User: What surface of the target, a bacterial CRM domain-containing protein, does this 80-residue minibinder cover?

Target: MTSKQRAYLRSLAMNLTPLFQIGKSSLTPELVTAVTEGFHTHELIKITVLKNCMEDPRKIAEMLAGRTRSEVVQVIGRKIILYRPFKDEPKIILPKS

Starting binder: MRTLREYIEMMLREVRSNPLNYEVLLRLLERVERGDESAAGAAVHLFAIEDEEEQENMARFIREHIREFLRALRAWKRSQ

Folding the sequences together gives this model.
């Protein structure tokens, strides 16, 4: 993913409402299931890491992206933005490099 | 301790405030109905519940009362 494409995704993510919340237990199989299900209906997902979660949001984002086969677009404060294009008929059209 | 009605209202409050959650929530609840008990724990991640005991209680109520949760969610959607 190019820097231009990443910037485009960040601009799309600015207005997203967080879809999921990560609490004290941090990364669990249930969280991976939830986010995977979210990618069946969304290509770009924002997640809030609640204040009671003591894990570094950047570390959580990288592990979660790996387990959901998605890419980290941005980690800012306690928000994580993940991207996974639909295999067929992607909705988000990335700018060309 | 919350009642079934209170947990259903928590779910409905969430989809009213963030309607994009509806499709993901429906898919997860339908998995619970089909016997995937772990999907109840997955579904509670859509709600801003900080207390883990409350999260576990809501997941338990979803598993035990899945048809009531689905009926309420679908009825809400039809009224939109």
């Amino acid at each position: 993913m190019t820097s231009k494409q990443r910037a485009y995704l960040r601009s799309l993510a600015m207005n997203l409402t967080p879809l999921f919340q990560i609490g004290k237990s941090s990364l669990t199989p249930e969280l991976v299931t939830a986010v995977t299900e979210g990618f069946h209906t969304h290509e770009l997902i924002k997640i809030t890491v609640l204040k009671n979660c003591m894990e570094d949001p950047r570390k959580i984002a990288e592990m979660l992206a790996g387990r959901t086969r998605s890419e980290v677009v941005q980690v800012i404060g306690r928000k994580i933005i993940l991207y996974r294009p639909f295999k067929d008929e992607p909705k988000i059209i990335l700018p060309k490099s | 301790m919350r009642t079934l009605r209170e947990y259903i209202e928590m779910m409905l409050r969430e989809v009213r405030s963030n309607p994009l959650n509806y499709e993901v929530l429906l898919r997860l609840l339908e998995r619970v109905e089909r016997g995937d008990e772990s999907a109840a724990g997955a579904a509670v991640h859509l709600f801003a519940i900080e207390d883990e005991e409350e999260q576990e209680n809501m997941a338990r109520f979803i598993r035990e009362h899945i048809r009531e949760f689905l009926r309420a969610l679908r009825a809400w959607k039809r009224s939109q």

Model: It covers a helical face of the target from E30 to T41, the strand residues F20 and Q21, and nearby loops, mainly using its own second and third helices. All structures and effects on binding discussed here are computed, not measured.

User: What does the first step, H45I/A48T in the binder, do?

Model: H45, in helix 3, rests against target L31 and makes two hydrogen bonds to the backbone of target Q21, one from its backbone and one from its side chain. Loop residue A48 also touches Q21. The modelled interface deteriorates sharply. I45 meets target E30, L31 and A34 but makes neither bond, and although T48 bonds to Q21, contacts with target T17, L19 and N52 disappear. Losing the backbone pairing may contribute.

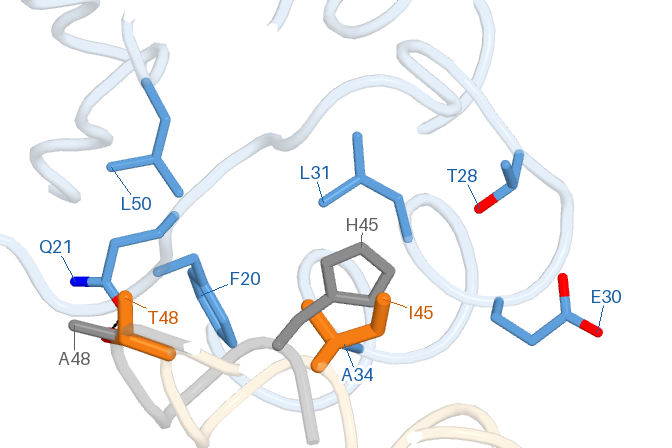
H45I/A48T near target Q21 and L31, with old side chains gray, new ones orange and target residues blue. Only one of the repeated predictions is pictured each time, with dashes for its possible hydrogen bonds; the discussion ignores those that don't recur across predictions.

User: What about R31S/H45M?

Model: This replaces the same histidine along with R31, which forms a salt bridge from helix 2 to target E37. The modelled interface deteriorates greatly. The binder cannot be placed reliably, so the contacts offer no explanation.

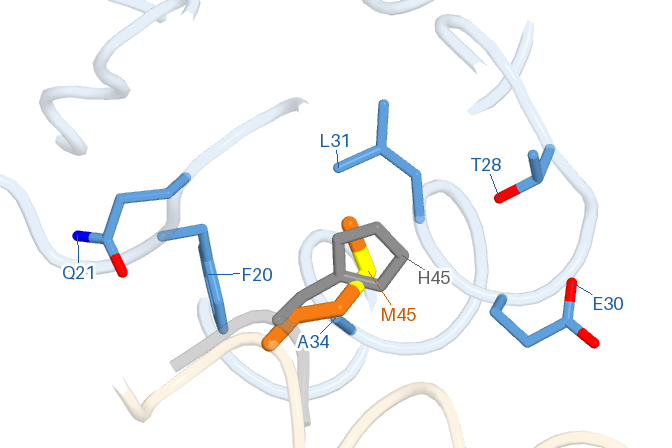
H45M beside target Q21, E30 and L31.

User: And L46M/Q55K?

Model: L46 in helix 3 lies against target F20, while Q55 in helix 4 has no consistent partner. The modelled interface improves, and both swaps enter the running best. M46 reaches target L19 as well as F20, and K55 grazes target G23. Flexible methionine may fit this hydrophobic patch better, though neither swap is tested alone.

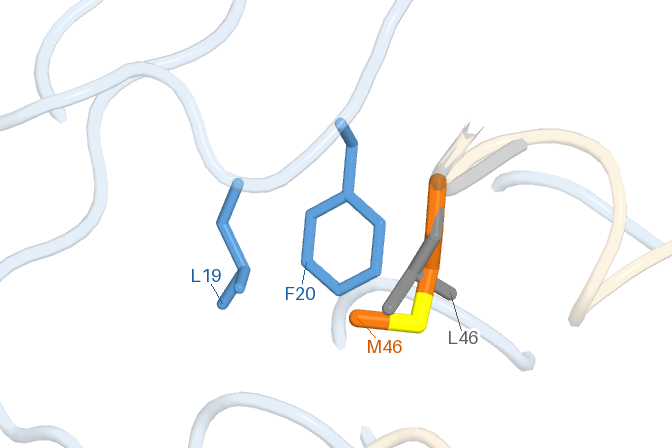
L46M with target L19 and F20.

User: How does H45Y/F47S fare on that background?

Model: H45 bonds to target Q21 and here touches both E30 and L31, while the binder's loop residue F47 only brushes Q21. A large deterioration of the modelled interface follows. Y45 keeps the backbone pairing and bonds to target T28, but the second bond to Q21 goes, as does binder A48's contact. Tyrosine may be too bulky, although F47S could also matter.

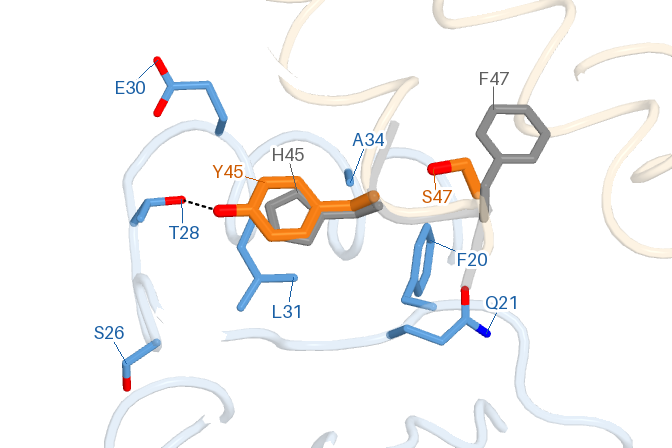
H45Y/F47S around target Q21, T28 and L31.

User: What happens with H45I/I49Y?

Model: Besides the histidine paired with target Q21, this changes I49, a loop residue skimming target L50. The modelled interface deteriorates badly. Y49 remains peripheral, and I45 touches target F20, E30 and L31 without bonding to Q21. Hydrophobic contact seems a poor substitute for pairing with the strand.

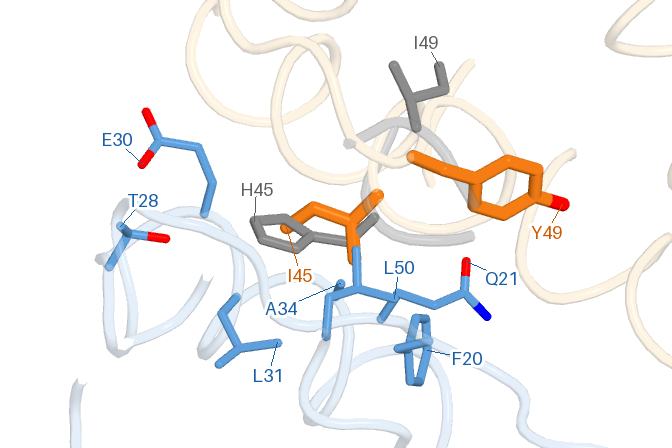
H45I/I49Y near target Q21, L31 and L50.

User: And L20A/M46F?

Model: The binder's loop residue L20 just reaches target H42, and M46 covers target L19 and F20. The modelled interface is essentially unchanged, so the running best stays. Both new residues keep those partners, though binder V24 loses target F20. The patch appears to accept an aromatic ring too.

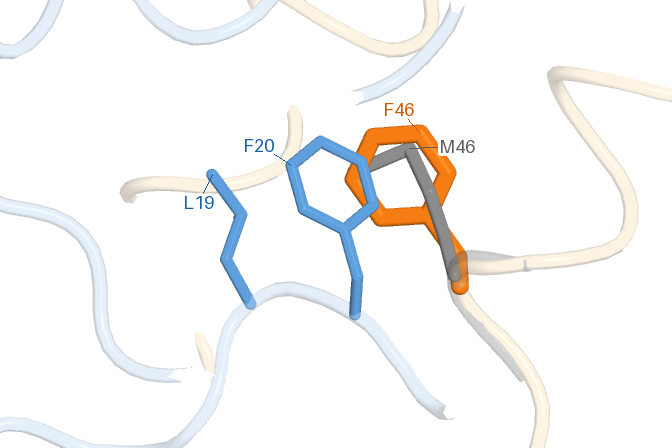
M46F beside target L19 and F20.

User: What does L28I do alone?

Model: L28 in helix 2 leans on target E37. The modelled interface holds level, and the swap is not kept. I28 adds target A34, while packing against E37 shifts from binder R27 to R31. The two similar hydrophobic side chains seem interchangeable here.

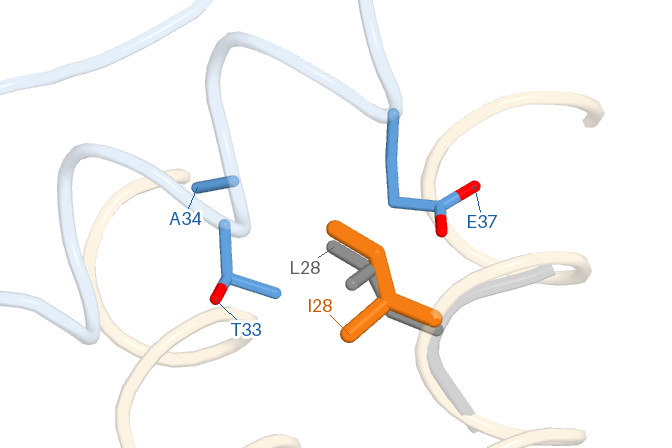
L28I with target T33, A34 and E37.

User: How about L20H/R27Y?

Model: Binder L20 sits at the edge of target H42. R27, in helix 2, lies along target E37 and H40 and forms a salt bridge with E37. This pair makes the modelled interface deteriorate steeply. H20 stays marginal, while Y27 touches E37 without the bridge or the H40 contact. The missing positive charge is a likely cause.

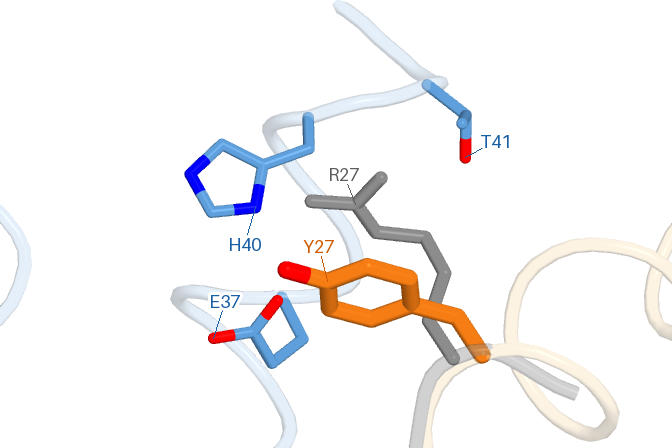
R27Y near target E37, H40 and T41.

User: What follows from A42N/E52H?

Model: A42 in helix 3 nestles against target T33 and A34, and E52 in helix 4 touches target K24 and bonds to its backbone. The modelled interface deteriorates severely, with no dependable placement of the binder. Crowding at position 42 or loss of the acidic side chain could be responsible, but there are no reliable contacts to check.

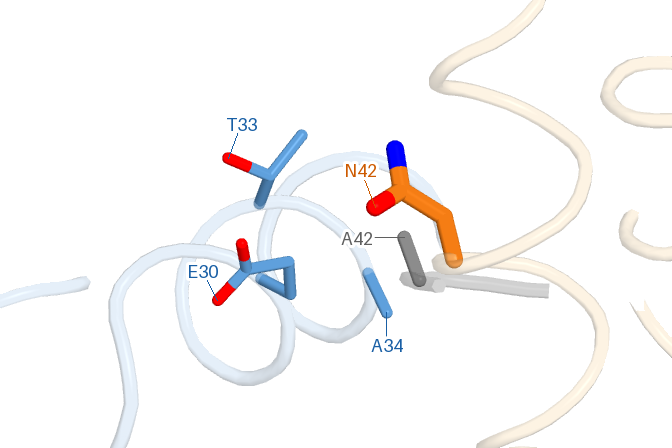
A42N beside target E30, T33 and A34.

User: And S38H/M46F?

Model: S38 in helix 3 hardly reaches target E30, while M46 sits on target L19 and F20. There is little change in the modelled interface, and neither swap is retained. H38 gains packing and a hydrogen bond with E30, and F46 keeps both partners, but binder V24 again loses F20. Added contacts need not bring a predicted gain.

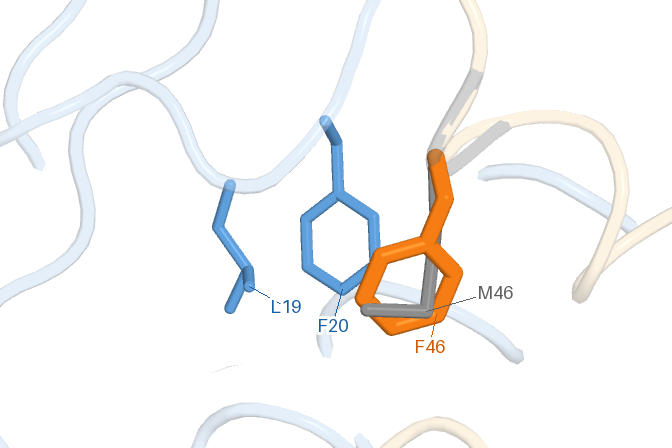
M46F against target L19 and F20.

User: What about A42H/H45G?

Model: Both lie in helix 3, where A42 faces target T33 and A34 and H45 pairs with target Q21. The modelled interface deteriorates drastically, and no trustworthy arrangement emerges. Histidine may crowd the alanine's site, and glycine may loosen the helix, but this step cannot separate the two.

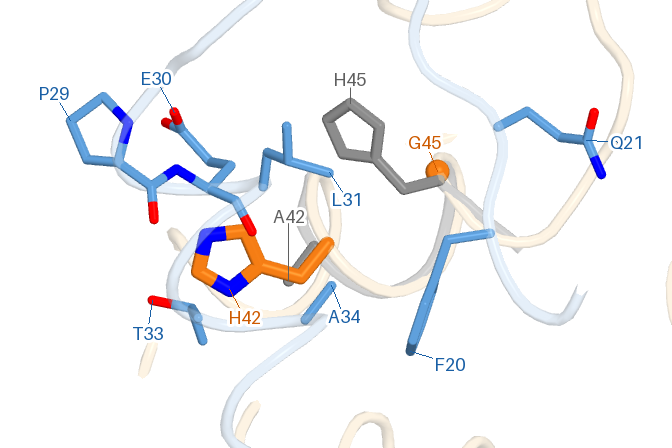
A42H/H45G laid onto the earlier design's pose, near target Q21, T33 and A34.

User: Does E9R/K55R change anything?

Model: E9 in helix 1 has no stable target contact, and K55 only grazes target G23. The modelled interface stays much the same, as does the running best, which takes neither swap. R9 finds no partner and R55 merely brushes target Q21 and G23, so both are probably too peripheral to matter much.

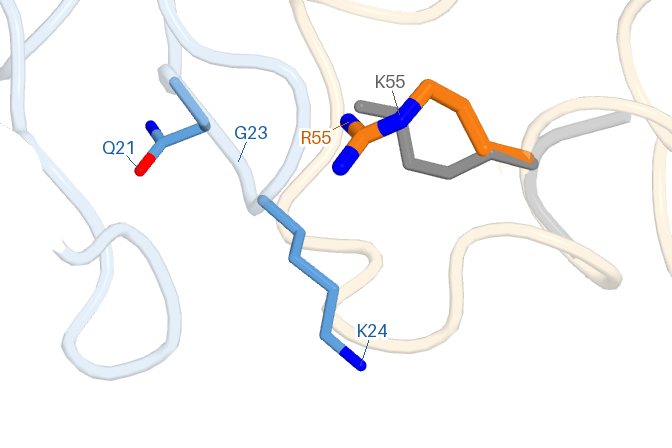
K55R near target Q21, G23 and K24.

User: What does R27Y do by itself?

Model: It removes the arginine that bridges to target E37 and touches H40. The modelled interface again deteriorates sharply. Y27 retains only packing with E37, so this swap is damaging even without L20H, plausibly because a neutral ring cannot complement the glutamate's charge.

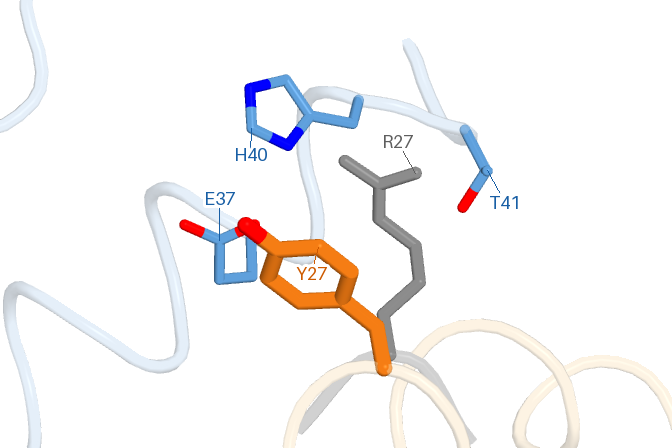
R27Y alongside target E37 and H40.

User: And R27L/A48S?

Model: The same arginine changes, together with the alanine touching target Q21. Here the modelled interface deteriorates heavily. L27 touches target E37 but loses the bridge and H40, and S48 scarcely meets Q21. This fits a need for a long, positive side chain at 27, though serine may share the blame.

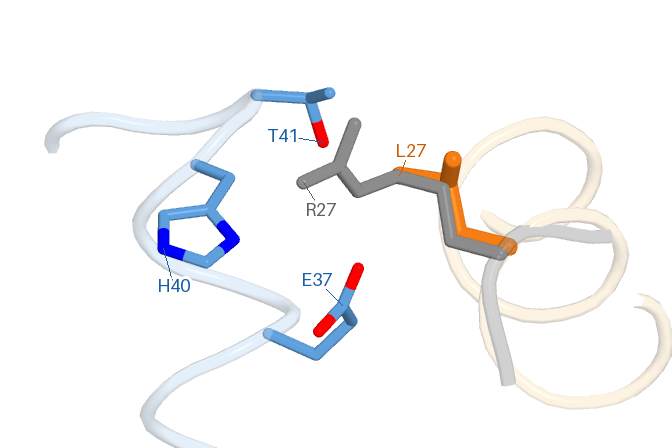
R27L with target E37, H40 and T41.

User: How does N21A fare?

Model: Binder N21, at the start of helix 2, rests on target L19. The modelled interface improves, and N21A joins the running best. A21 itself makes little contact, but binder N18 gains a hydrogen bond to the backbone of target P18, and binder L20 settles against target H42. A smaller side chain may let the neighboring loop fit more closely.

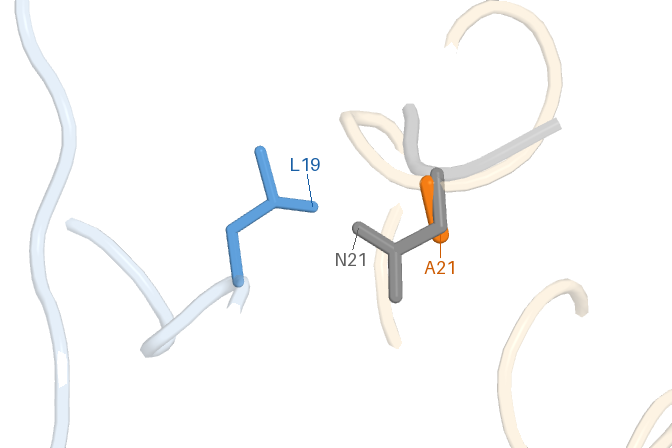
N21A beside target L19.

User: What about H45Q on that design?

Model: H45 still makes its two bonds to target Q21 and touches E30 and L31. The modelled interface is about as good as before, so histidine stays. Q45 preserves the backbone pairing and packing and adds target A34, but lacks the side-chain bond. That bond therefore seems dispensable when a medium-sized polar residue fills the site.

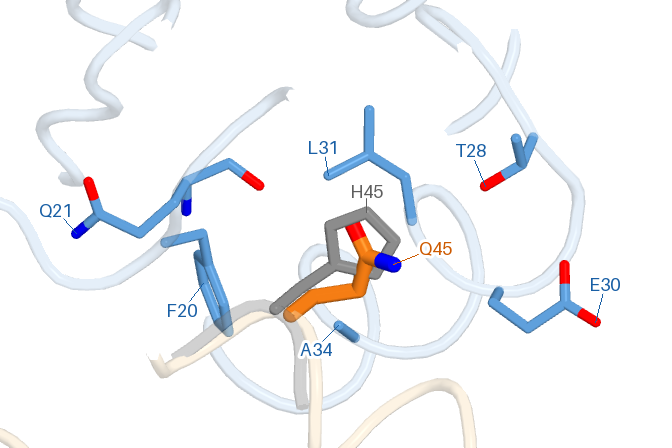
H45Q among target Q21, E30, L31 and A34.

User: And A21P/H45F?

Model: Binder A21 lightly touches target L19, and H45 holds target Q21. The result is a large deterioration of the modelled interface. F45 keeps the backbone pairing and packing but not the side-chain bond. P21 still skims L19, yet the adjacent binder loop loses its hold on target P18 and H42. Proline may distort that loop, or phenylalanine may suit the partly polar site poorly.

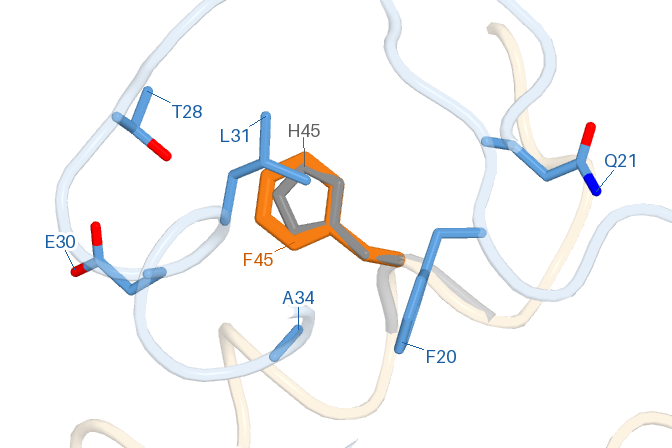
H45F near target Q21, E30 and L31.

User: What does A42W do?

Model: It replaces the methyl group facing target T33 and A34 with a large ring. The modelled interface deteriorates, though less than with the earlier paired swaps at this position. W42 keeps both partners and adds target E30, but binder H45 loses its side-chain bond to target Q21, and binder V24 trades target F20 for T41. The bulk probably shifts how the helices sit.

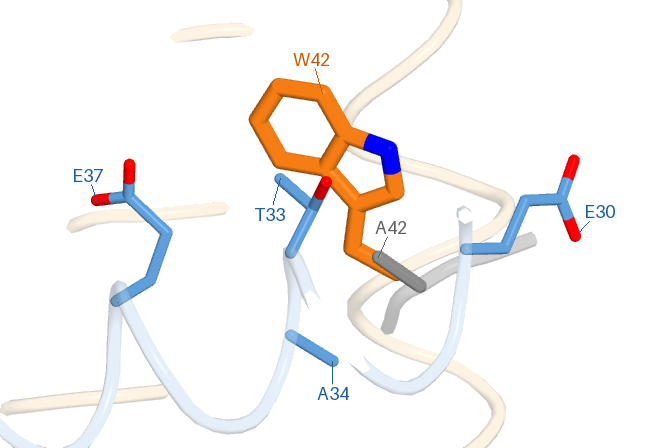
A42W with target E30, T33 and A34.

User: Which design is best overall?

Model: The one carrying N21A/L46M/Q55K, whose modelled interface improves greatly on the start and is predicted with confidence.

Final binder: MRTLREYIEMMLREVRSNPLAYEVLLRLLERVERGDESAAGAAVHMFAIEDEEEKENMARFIREHIREFLRALRAWKRSQ

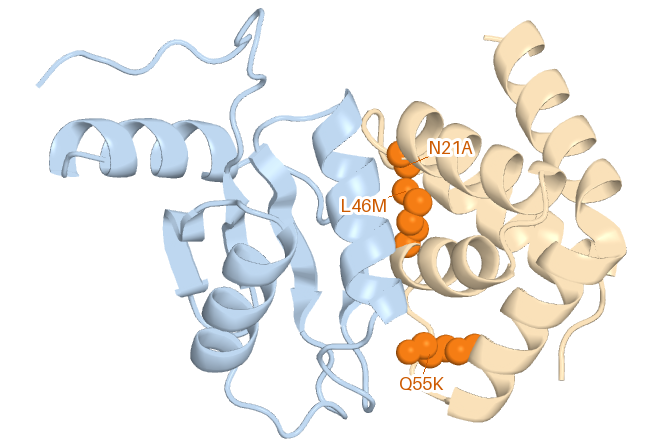
The whole final complex, with the target pale blue, the binder pale orange and the side chains of N21A/L46M/Q55K as orange spheres.

User: So what does this target want from a binder?

Model: Along the target's helix, the predictions favor positive charge facing E37, supplied by binder R27 and R31, with the clearest evidence for R27. Nearby, binder V24 and leucine or isoleucine at 28 provide packing, and a small alanine at 42 fits against target T33 and A34.

At the strand, they favor histidine or glutamine at binder position 45, with its backbone paired to target Q21, and methionine or phenylalanine at 46 over target L19 and F20. Alanine at binder position 21 appears to help the preceding loop reach target P18 and H42.

They argue against tyrosine at 27 and tryptophan at 42. Less certainly, since these appear only in paired swaps, they also disfavor leucine at 27, asparagine or histidine at 42, proline at 21, and glycine, tyrosine or hydrophobic side chains at 45.